Engineer: How can an antibody grip a surface that mixes lysines and polar amides with greasy side chains? That is the problem on this phage-related DNA binding protein from Lactobacillales.

The target sequence: MLVNLINEKKNKKITSKQIANLLNTREATISDKLNGKSRFSFDEAITIQKVFFPEYKLEYLFKHDE

The starting Fv: VH: QVQLKQSGPGLVAPSQSLSITCTVSGFSMKYYSVSWVRQPPGKGLEWLGVISNNGDTYYNSALKSRLTISKDNSKSQVFLKMNSLQSEDTARYYCASGVNVLYNLDYWGQGTSVTVSA VL: DVLMTQSPLSLPVSLGDQASISCRSSQSLVDDDGFDQLEWYLQKPGQSPKLLIYKADVRYSGVPNRFSGSGSGTDFTLKISRVEAEDLGVYYCFQSSQAPLTFGGGTKLEIK

Folding the sequences together gives this model.
């Protein structure tokens, strides 16, 4: 589970729909990746960070918590 | 860093066409929409239209018949064309970009001053 | 089209004062996710506009916390808790709930 990304996403009112649209994928795929059922690729993580969270470090946002 | 650089003519004869090019650097246009906004001297901002990341266009209702927004992804360029210019079309024209599903206009070009002389 | 009405048109202040700017829309700006599609922009003299606030109350990256947005539906407010000289200029609200997207008429923040 990407706890830091989920929390910062809520703080900025960013939705899974918005991330799915950015990455040209489904909301269910984003939900699975946020919850740790699958992983974001490096290119996906950089794109999310650059577009929505430029003030945060990639390592902070994509840290996996069990 | 995202930058928008504008080019185009500053002086246009009445009833002629305006063409402005917005060149985008620092990001892939597949993630961003590009809008055009104008500001007549001493007046407020007027949204003209947008080309979305997938190429769909939407226009200001009052100007729709005179506007065309297009892009060339390979050159990272967005184009504004406006026909049948009159004196009231005198304004500074901006291109601006953003992720249209979150915020619309977080990066702005320097603006192009366009004067329609009688 | 959605009409955006700002008040006041001009807001003279002293440095350090609180400033409050109103924006009203002719229709609700709430989207399907329950968020207001309302943005605030500042245009300083001789500059391009800059994004301050999006979705009514979320500060854009790098915007000082003395700026806050509030409101929902059709009534929105921008507040500046302590006005600084760099805050002077024209403030615009902007809706992206429906095409065509529309700006408010602007509010000029200026020194008394």
């Amino acid at each position: 589970m990407l706890v830091n990304l989920i929390n910062e996403k809520k703080n900025k009112k960013i939705t899974s729909k918005q991330i799915a649209n950015l990455l040209n994928t489904r909301e269910a795929t984003i939900s699975d990746k946020l919850n740790g059922k699958s992983r974001f690729s490096f290119d996906e993580a950089i794109t999310i960070q650059k577009v929505f969270f430029p003030e945060y470090k990639l390592e902070y946002l994509f840290k996996h918590d069990e | 860093q995202v930058q928008l650089k504008q080019s185009g003519p500053g002086l246009v004869a009445p009833s002629q066409s305006l063409s402005i090019t917005c060149t985008v650097s620092g990001f892939s246009m597949k993630y961003y929409s590009v809008s055009w906004v104008r500001q007549p001297p001493g007046k407020g901002l007027e949204w003209l239209g947008v080309i979305s990341n997938n190429g769909d266009t939407y226009y200001n209702s009052a100007l729709k018949s005179r506007l065309t927004i297009s892009k060339d992804n390979s050159k990272s360029q967005v184009f504004l064309k406006m026909n049948s210019l009159q004196s009231e079309d005198t304004a500074r024209y901006y291109c601006a970009s953003g992720v249209n599903v979150l915020y619309n206009l977080d990066y702005w070009g320097q603006g192009t001053s366009v004067t329609v002389s009688a | 089209d959605v009409l955006m009405t700002q008040s006041p048109l001009s807001l003279p202040v002293s440095l350090g004062d609180q400033a409050s700017i109103s924006c009203r829309s002719s229709q609700s700006l709430v989207d399907d996710d329950g968020f207001d599609q309302l943005e605030w922009y500042l245009q300083k003299p001789g500059q391009s506009p800059k994004l301050l606030i999006y979705k009514a109350d979320v500060r854009y990256s790098g915007v000082p916390n003395r700026f806050s947005g509030s409101g929902s539906g059709t009534d929105f407010t921008l507040k500046i808790s302590r006005v600084e000289a760099e805050d002077l200029g024209v403030y615009y609200c902007f809706q992206s709930s429906q095409a065509p997207l529309t700006f408010g008429g602007g509010t000029k923040l200026e020194i008394k």

Analyst: It has to cover the greasy parts while giving buried polar groups a partner. Every structure and binding outcome here is computed, not measured. Numbering runs sequentially along each chain.

Engineer: Would heavy-chain Y31F + light-chain S61K count as affinity maturation?

Analyst: No, predicted affinity stays flat. The start has no reliable pose for comparison. Here heavy-chain Phe31, in CDR-H1, rests on target Leu22, Thr47 and Val51, while light-chain Lys61, in CDR-L2, only grazes target Pro54 and Glu55. The start remains the incumbent.

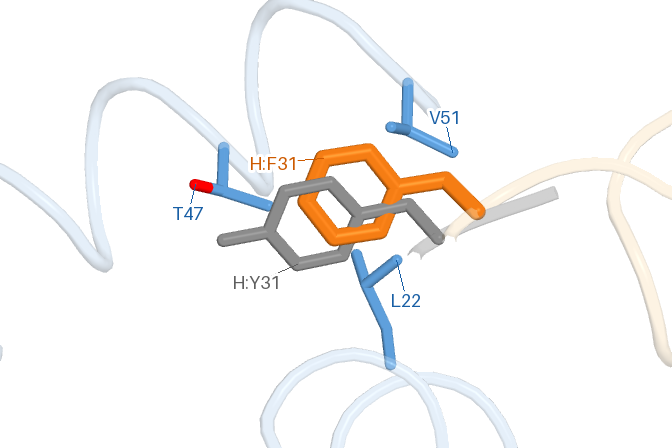
Heavy-chain Y31F beside target Leu22, Thr47 and Val51, with the old side chain gray, the new orange and the target blue. The close-ups each come from a single predicted structure, whose polar contacts are dashed; the text counts only contacts that most of the models share.

Engineer: Does heavy-chain V101Q + light-chain S61R enhance affinity?

Analyst: Yes, predicted affinity is enhanced. A defined pose appears, with heavy-chain Gln101, in CDR-H3, hydrogen-bonding to target Asn21 and light-chain Arg61 lying against target Pro54 and Glu55. An amide can pair with another amide, and arginine offers reach and a broad face, so either replacement could be responsible. This becomes the incumbent.

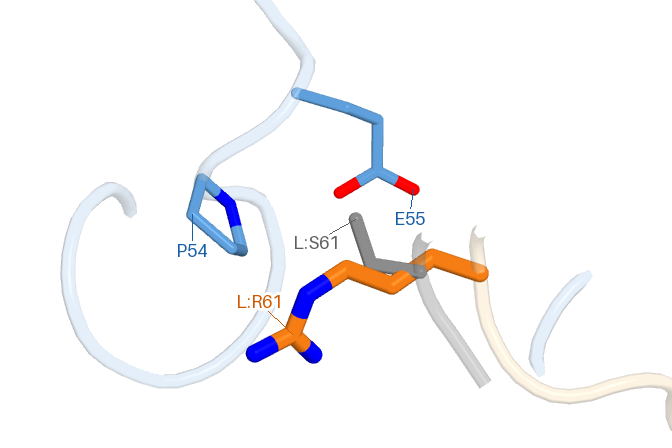
Light-chain S61R with target Pro54 and Glu55.

Engineer: After heavy-chain Q101D + light-chain K55A, does the antibody attach better?

Analyst: No, it is predicted to attach less well. Heavy-chain Asp101 bonds to target Gln18 instead of Asn21. Light-chain Ala55 still touches target Lys13 but lacks lysine's hydrogen bond to that backbone. The pose shifts: heavy-chain Asn53 gains a bond to the target's Asn21 backbone, but light-chain Arg61 loses its packing and light-chain Asp33 its salt bridge to target Lys17. The losses apparently outweigh the gains.

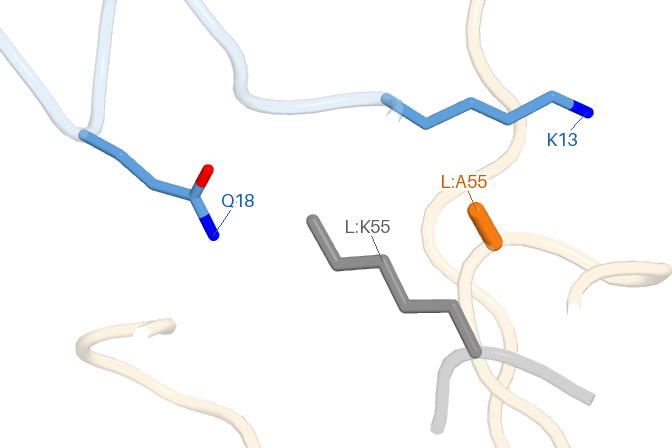
Light-chain K55A with target Lys13 and Gln18.

Engineer: Would heavy-chain Y31R + light-chain D33E + F35L mature affinity?

Analyst: No, predicted affinity erodes sharply, and no dependable pose remains. Heavy-chain Tyr31 covers target Leu22, Thr47 and Val51, a largely nonpolar patch that probably suits a ring better than a charge. CDR-L1 is disturbed too, where light-chain Asp33 pairs with target Lys17 and Phe35 lies on target Lys13 and Thr15.

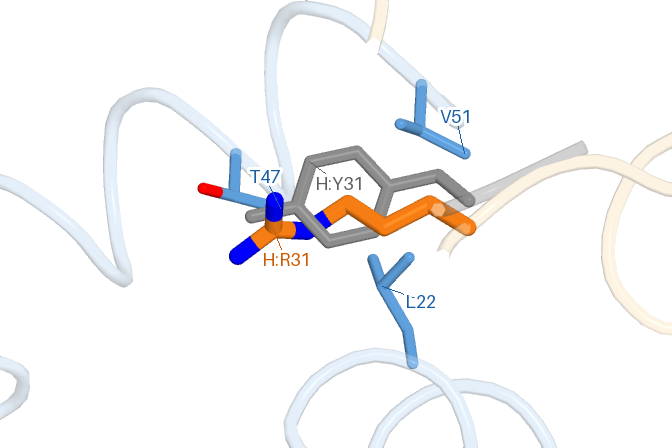
Heavy-chain Y31R with target Leu22, Thr47 and Val51.

Engineer: Is affinity enhanced with heavy-chain M29S + light-chain D57S?

Analyst: No, it is greatly diminished in the prediction, and the pose becomes uncertain. Heavy-chain Met29 has no lasting target contact, whereas light-chain Asp57 forms a salt bridge with target Lys13. Neutral serine cannot supply that, making it the likelier culprit.

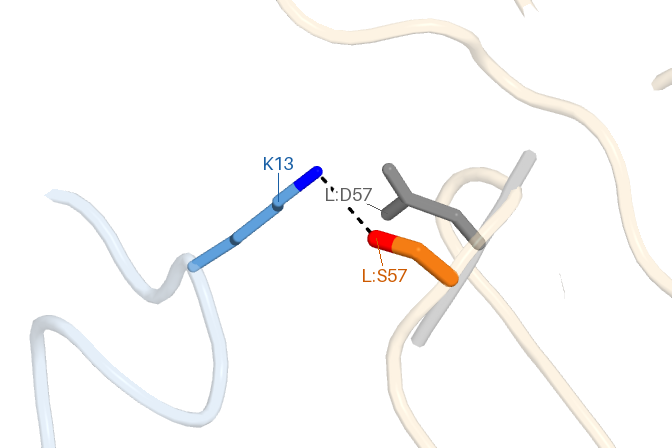
Light-chain D57S with target Lys13.

Engineer: Does heavy-chain F27L + Y58D improve attachment?

Analyst: Yes, it is predicted to attach better. Neither position, in CDR-H1 and CDR-H2 respectively, steadily touches the target before or after, so contacts don't explain the gain. Both replacements join the incumbent.

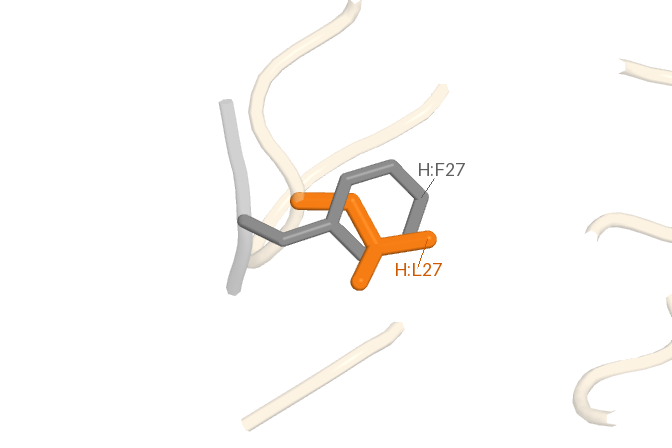
Heavy-chain F27L, with no target residue close enough to draw.

Engineer: Is light-chain K55Q + D57Y a maturing change?

Analyst: No, computed affinity falls steeply, leaving no credible pose. Both original residues hold target Lys13: light-chain Lys55 through packing and a bond to its backbone, Asp57 through charge. Tyrosine cannot restore the salt bridge, though glutamine may share the blame.

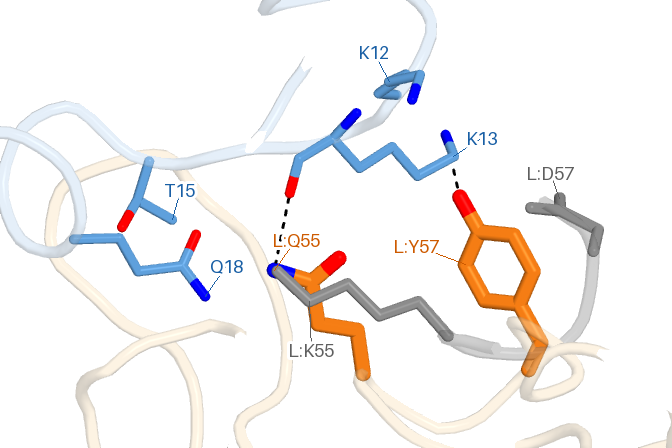
Light-chain K55Q + D57Y with target Lys12, Lys13, Thr15 and Gln18.

Engineer: Does heavy-chain L102V + light-chain Y54L + D57Q show enhanced affinity?

Analyst: No, predicted affinity is much diminished, with no settled pose. Valine is shorter than heavy-chain Leu102, which reaches target Gln18 and Phe52. Leucine lacks the hydroxyl of light-chain Tyr54, a framework residue bonded to the target's Lys12 backbone. Glutamine removes the charge facing target Lys13. Any of these could matter.

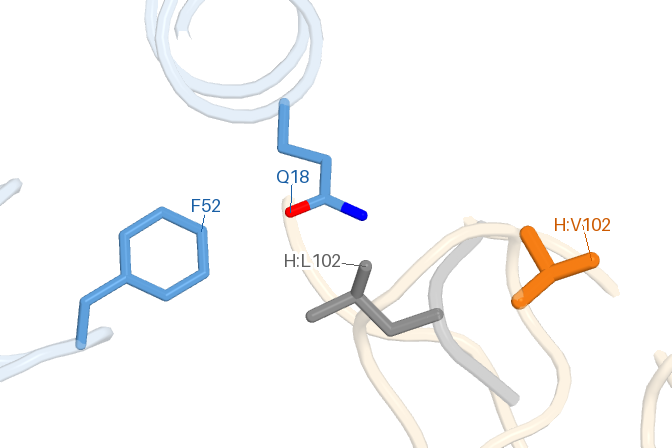
Heavy-chain L102V laid onto the incumbent's pose, with target Gln18 and Phe52.

Engineer: With heavy-chain L102E + light-chain F35L + R61L, does it attach better?

Analyst: No, far less well by prediction. Heavy-chain Glu102 keeps target Gln18 but loses Phe52. Light-chain Leu35 merely brushes target Lys13, and light-chain Leu61 keeps target Glu55 but loses Pro54. A new bond from light-chain Lys55 to target Gln18 seems too little to offset the thinner packing.

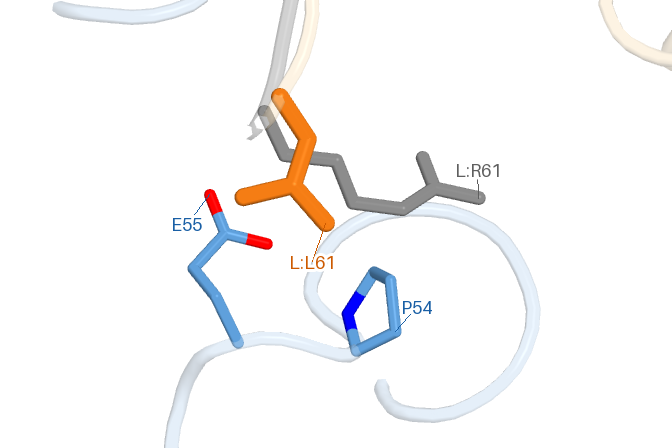
Light-chain R61L with target Pro54 and Glu55.

Engineer: Would heavy-chain Y103R + N104Y + light-chain Q37N mature affinity?

Analyst: Yes, predicted affinity matures, and this becomes the incumbent. None of these positions holds a steady target contact, old or new. Elsewhere, heavy-chain Leu102 leaves target Gln18, light-chain Lys55 loses its bond to the target's Lys13 backbone, and light-chain Arg61 nears the like-charged target Lys12. None of that explains a gain, so the effect may be indirect.

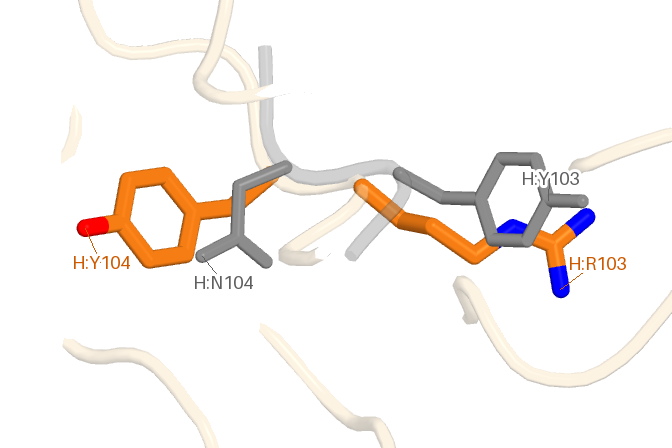
Heavy-chain Y103R + N104Y, with no target residue within drawing range.

Engineer: Does light-chain S96T + S97R enhance affinity over the incumbent?

Analyst: No, predicted affinity is comparable. These CDR-L3 positions have no persistent target contact in either version, which may be why even an added charge matters little. The incumbent stays.

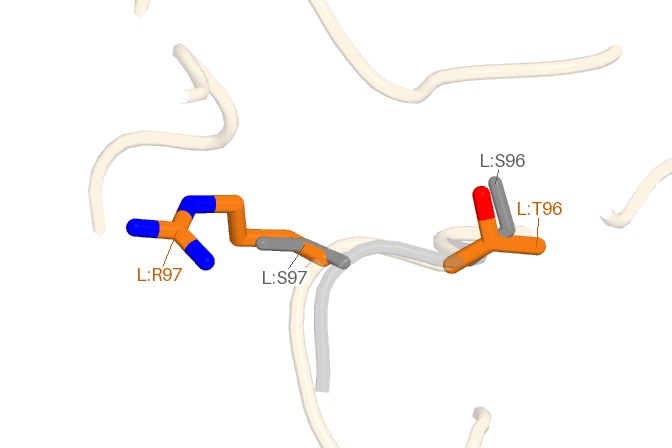
Light-chain S96T + S97R, with no target residue near enough to show.

Engineer: Does it attach better after heavy-chain D58Y + light-chain N37Q?

Analyst: No, it is expected to attach about as before, so the incumbent stands. Both positions revert to their starting residues, still without steady contact, while light-chain Lys55 regains its bond to the target's Lys13 backbone. This hints that the earlier gains owe more to heavy-chain Leu27, Arg103 or Tyr104, though none is isolated.

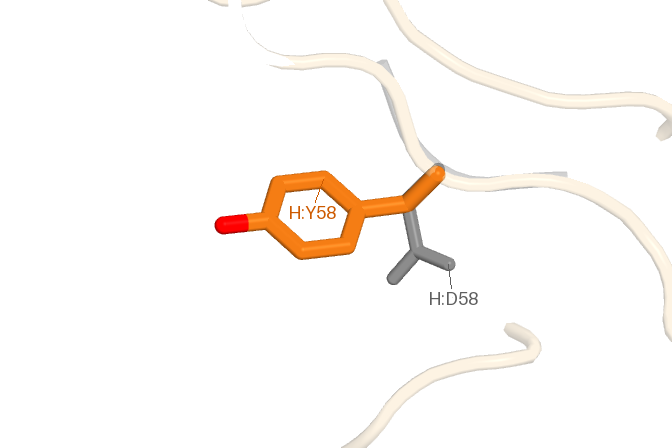
Heavy-chain D58Y, with no target residue close enough to draw.

Engineer: Would heavy-chain Y32W + light-chain D33N + R61H be affinity-maturing?

Analyst: No, modelled affinity erodes badly. Heavy-chain Trp32 loses tyrosine's faint touch on target Lys50 and Val51, and light-chain Asn33 only skims target Thr15, where aspartate packs. Light-chain His61 escapes the like-charge encounter with target Lys12 but loses Pro54, keeping Glu55. Arginine's reach may be worth some repulsion.

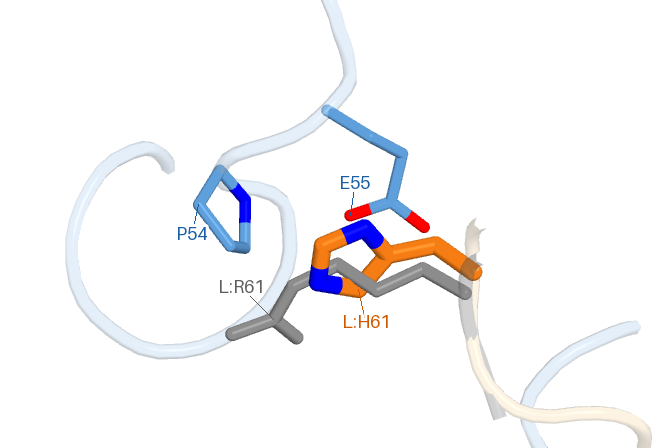
Light-chain R61H with target Pro54 and Glu55.

Engineer: Does heavy-chain L102E + light-chain F35Y enhance affinity?

Analyst: No, predicted affinity is diminished. Light-chain Tyr35 preserves the ring's contact with target Lys13, and light-chain Lys55 recovers its bond to that backbone. Heavy-chain Glu102, however, trades packing on target Phe52 for a hydrogen bond to Gln18. Losing that hydrophobic contact is the likelier cost.

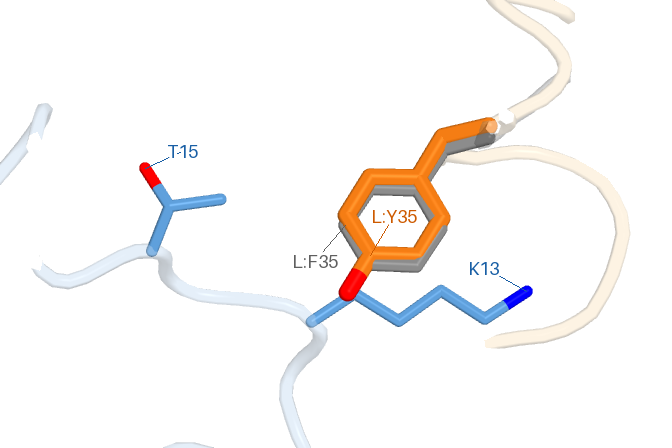
Light-chain F35Y with target Lys13 and Thr15.

Engineer: Does heavy-chain Y32T + L102P + light-chain Y54F attach better?

Analyst: No, predicted attachment is far poorer, with no trustworthy pose. Heavy-chain Tyr32 has only a marginal contact to lose. Proline could distort CDR-H3 where it meets target Phe52, and light-chain Phe54 has no hydroxyl to offer the target's Lys12 backbone.

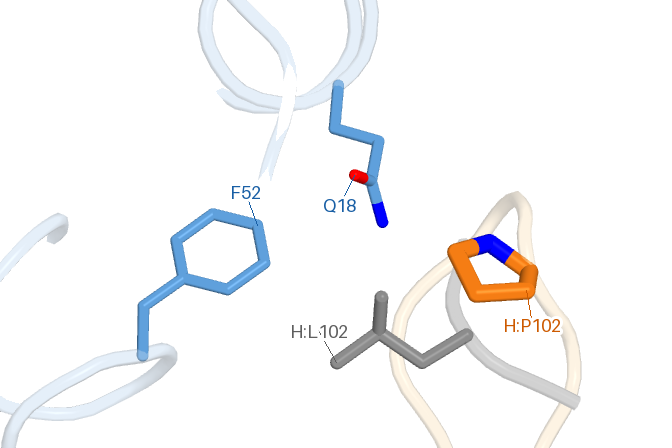
Heavy-chain L102P with target Gln18 and Phe52.

Engineer: Would heavy-chain Y31W + light-chain D57P + V58K mature affinity?

Analyst: No, predicted affinity drops heavily and the pose is unresolved. Tryptophan may be too bulky for the patch under heavy-chain Tyr31. In the light chain, proline removes the salt bridge to target Lys13, and lysine puts positive charge where Val58 nestles against target Lys12 and Lys13.

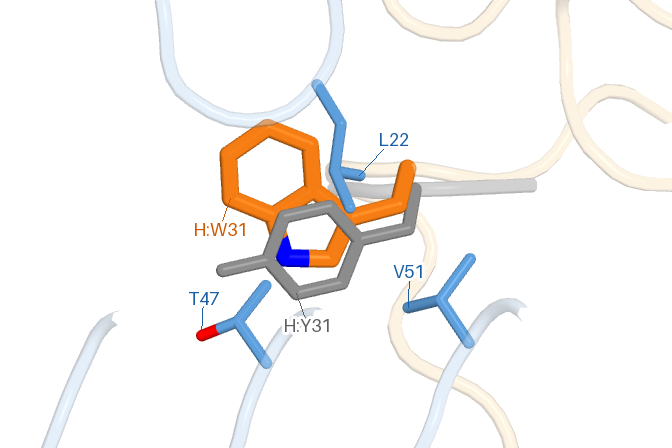
Heavy-chain Y31W laid onto the incumbent's pose, with target Leu22, Thr47 and Val51.

Engineer: Is affinity enhanced by heavy-chain L102K + light-chain Y54F?

Analyst: No, computed affinity is greatly diminished. Heavy-chain Lys102 lies on target Gln18 rather than Phe52. Light-chain Phe54 loses the backbone bond to target Lys12 and hardly reaches it. Light-chain Arg61 no longer sits near that lysine, but any relief appears insufficient.

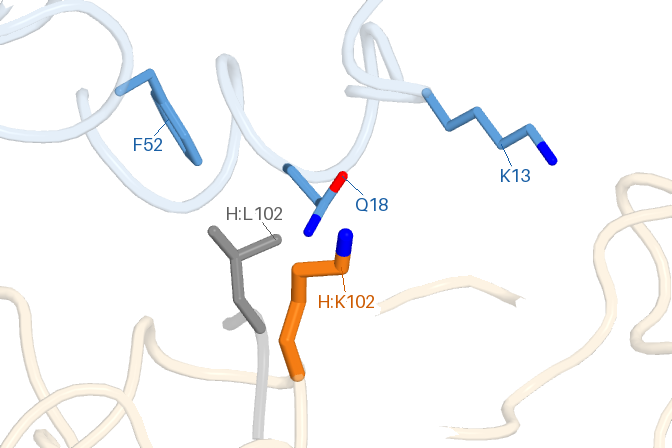
Heavy-chain L102K with target Lys13, Gln18 and Phe52.

Engineer: Which design comes out best?

Analyst: The incumbent from round ten, carrying heavy-chain F27L + Y58D + V101Q + Y103R + N104Y and light-chain Q37N + S61R. It is predicted to bind far better than the start, with moderate confidence in the interface.

Its sequence: VH: QVQLKQSGPGLVAPSQSLSITCTVSGLSMKYYSVSWVRQPPGKGLEWLGVISNNGDTDYNSALKSRLTISKDNSKSQVFLKMNSLQSEDTARYYCASGVNQLRYLDYWGQGTSVTVSA VL: DVLMTQSPLSLPVSLGDQASISCRSSQSLVDDDGFDNLEWYLQKPGQSPKLLIYKADVRYRGVPNRFSGSGSGTDFTLKISRVEAEDLGVYYCFQSSQAPLTFGGGTKLEIK

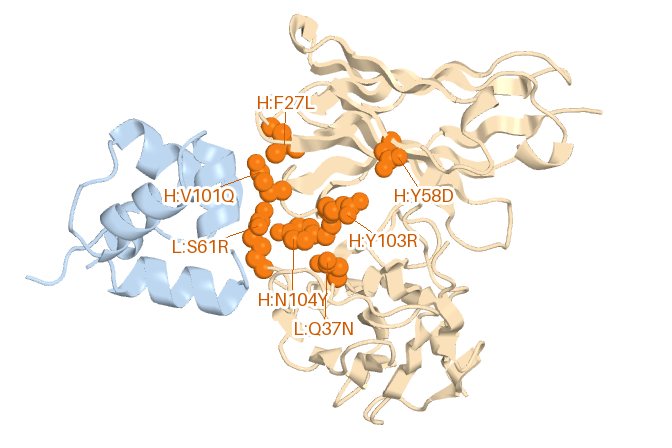
The whole final complex, target pale blue and antibody pale orange, with side chains that differ from the start as orange spheres.

Engineer: What does this target want from a binder?

Analyst: The predictions favor hydrophobic cover from the heavy chain: Tyr31's ring over target Leu22, Thr47 and Val51, Val99 against target Val51 and Phe52, and Leu102 on Phe52. Beside them, Gln101 offers a neutral polar side chain to target Gln18 and Asn21.

From the light chain they favor a cradle for the target's lysines: Asp57's negative charge, Phe35's ring and Lys55's long side chain at Lys13, Tyr54's hydroxyl at the Lys12 backbone, and uncharged Val58 against both. Light-chain Asp33 rests on target Thr15, and Arg61 spans target Pro54 and Glu55.

They argue against removing light-chain Asp57's charge or Tyr54's hydroxyl, shortening light-chain Arg61, and putting charge at heavy-chain positions 31 or 102. Since replacements always come in combination, these preferences remain inferences.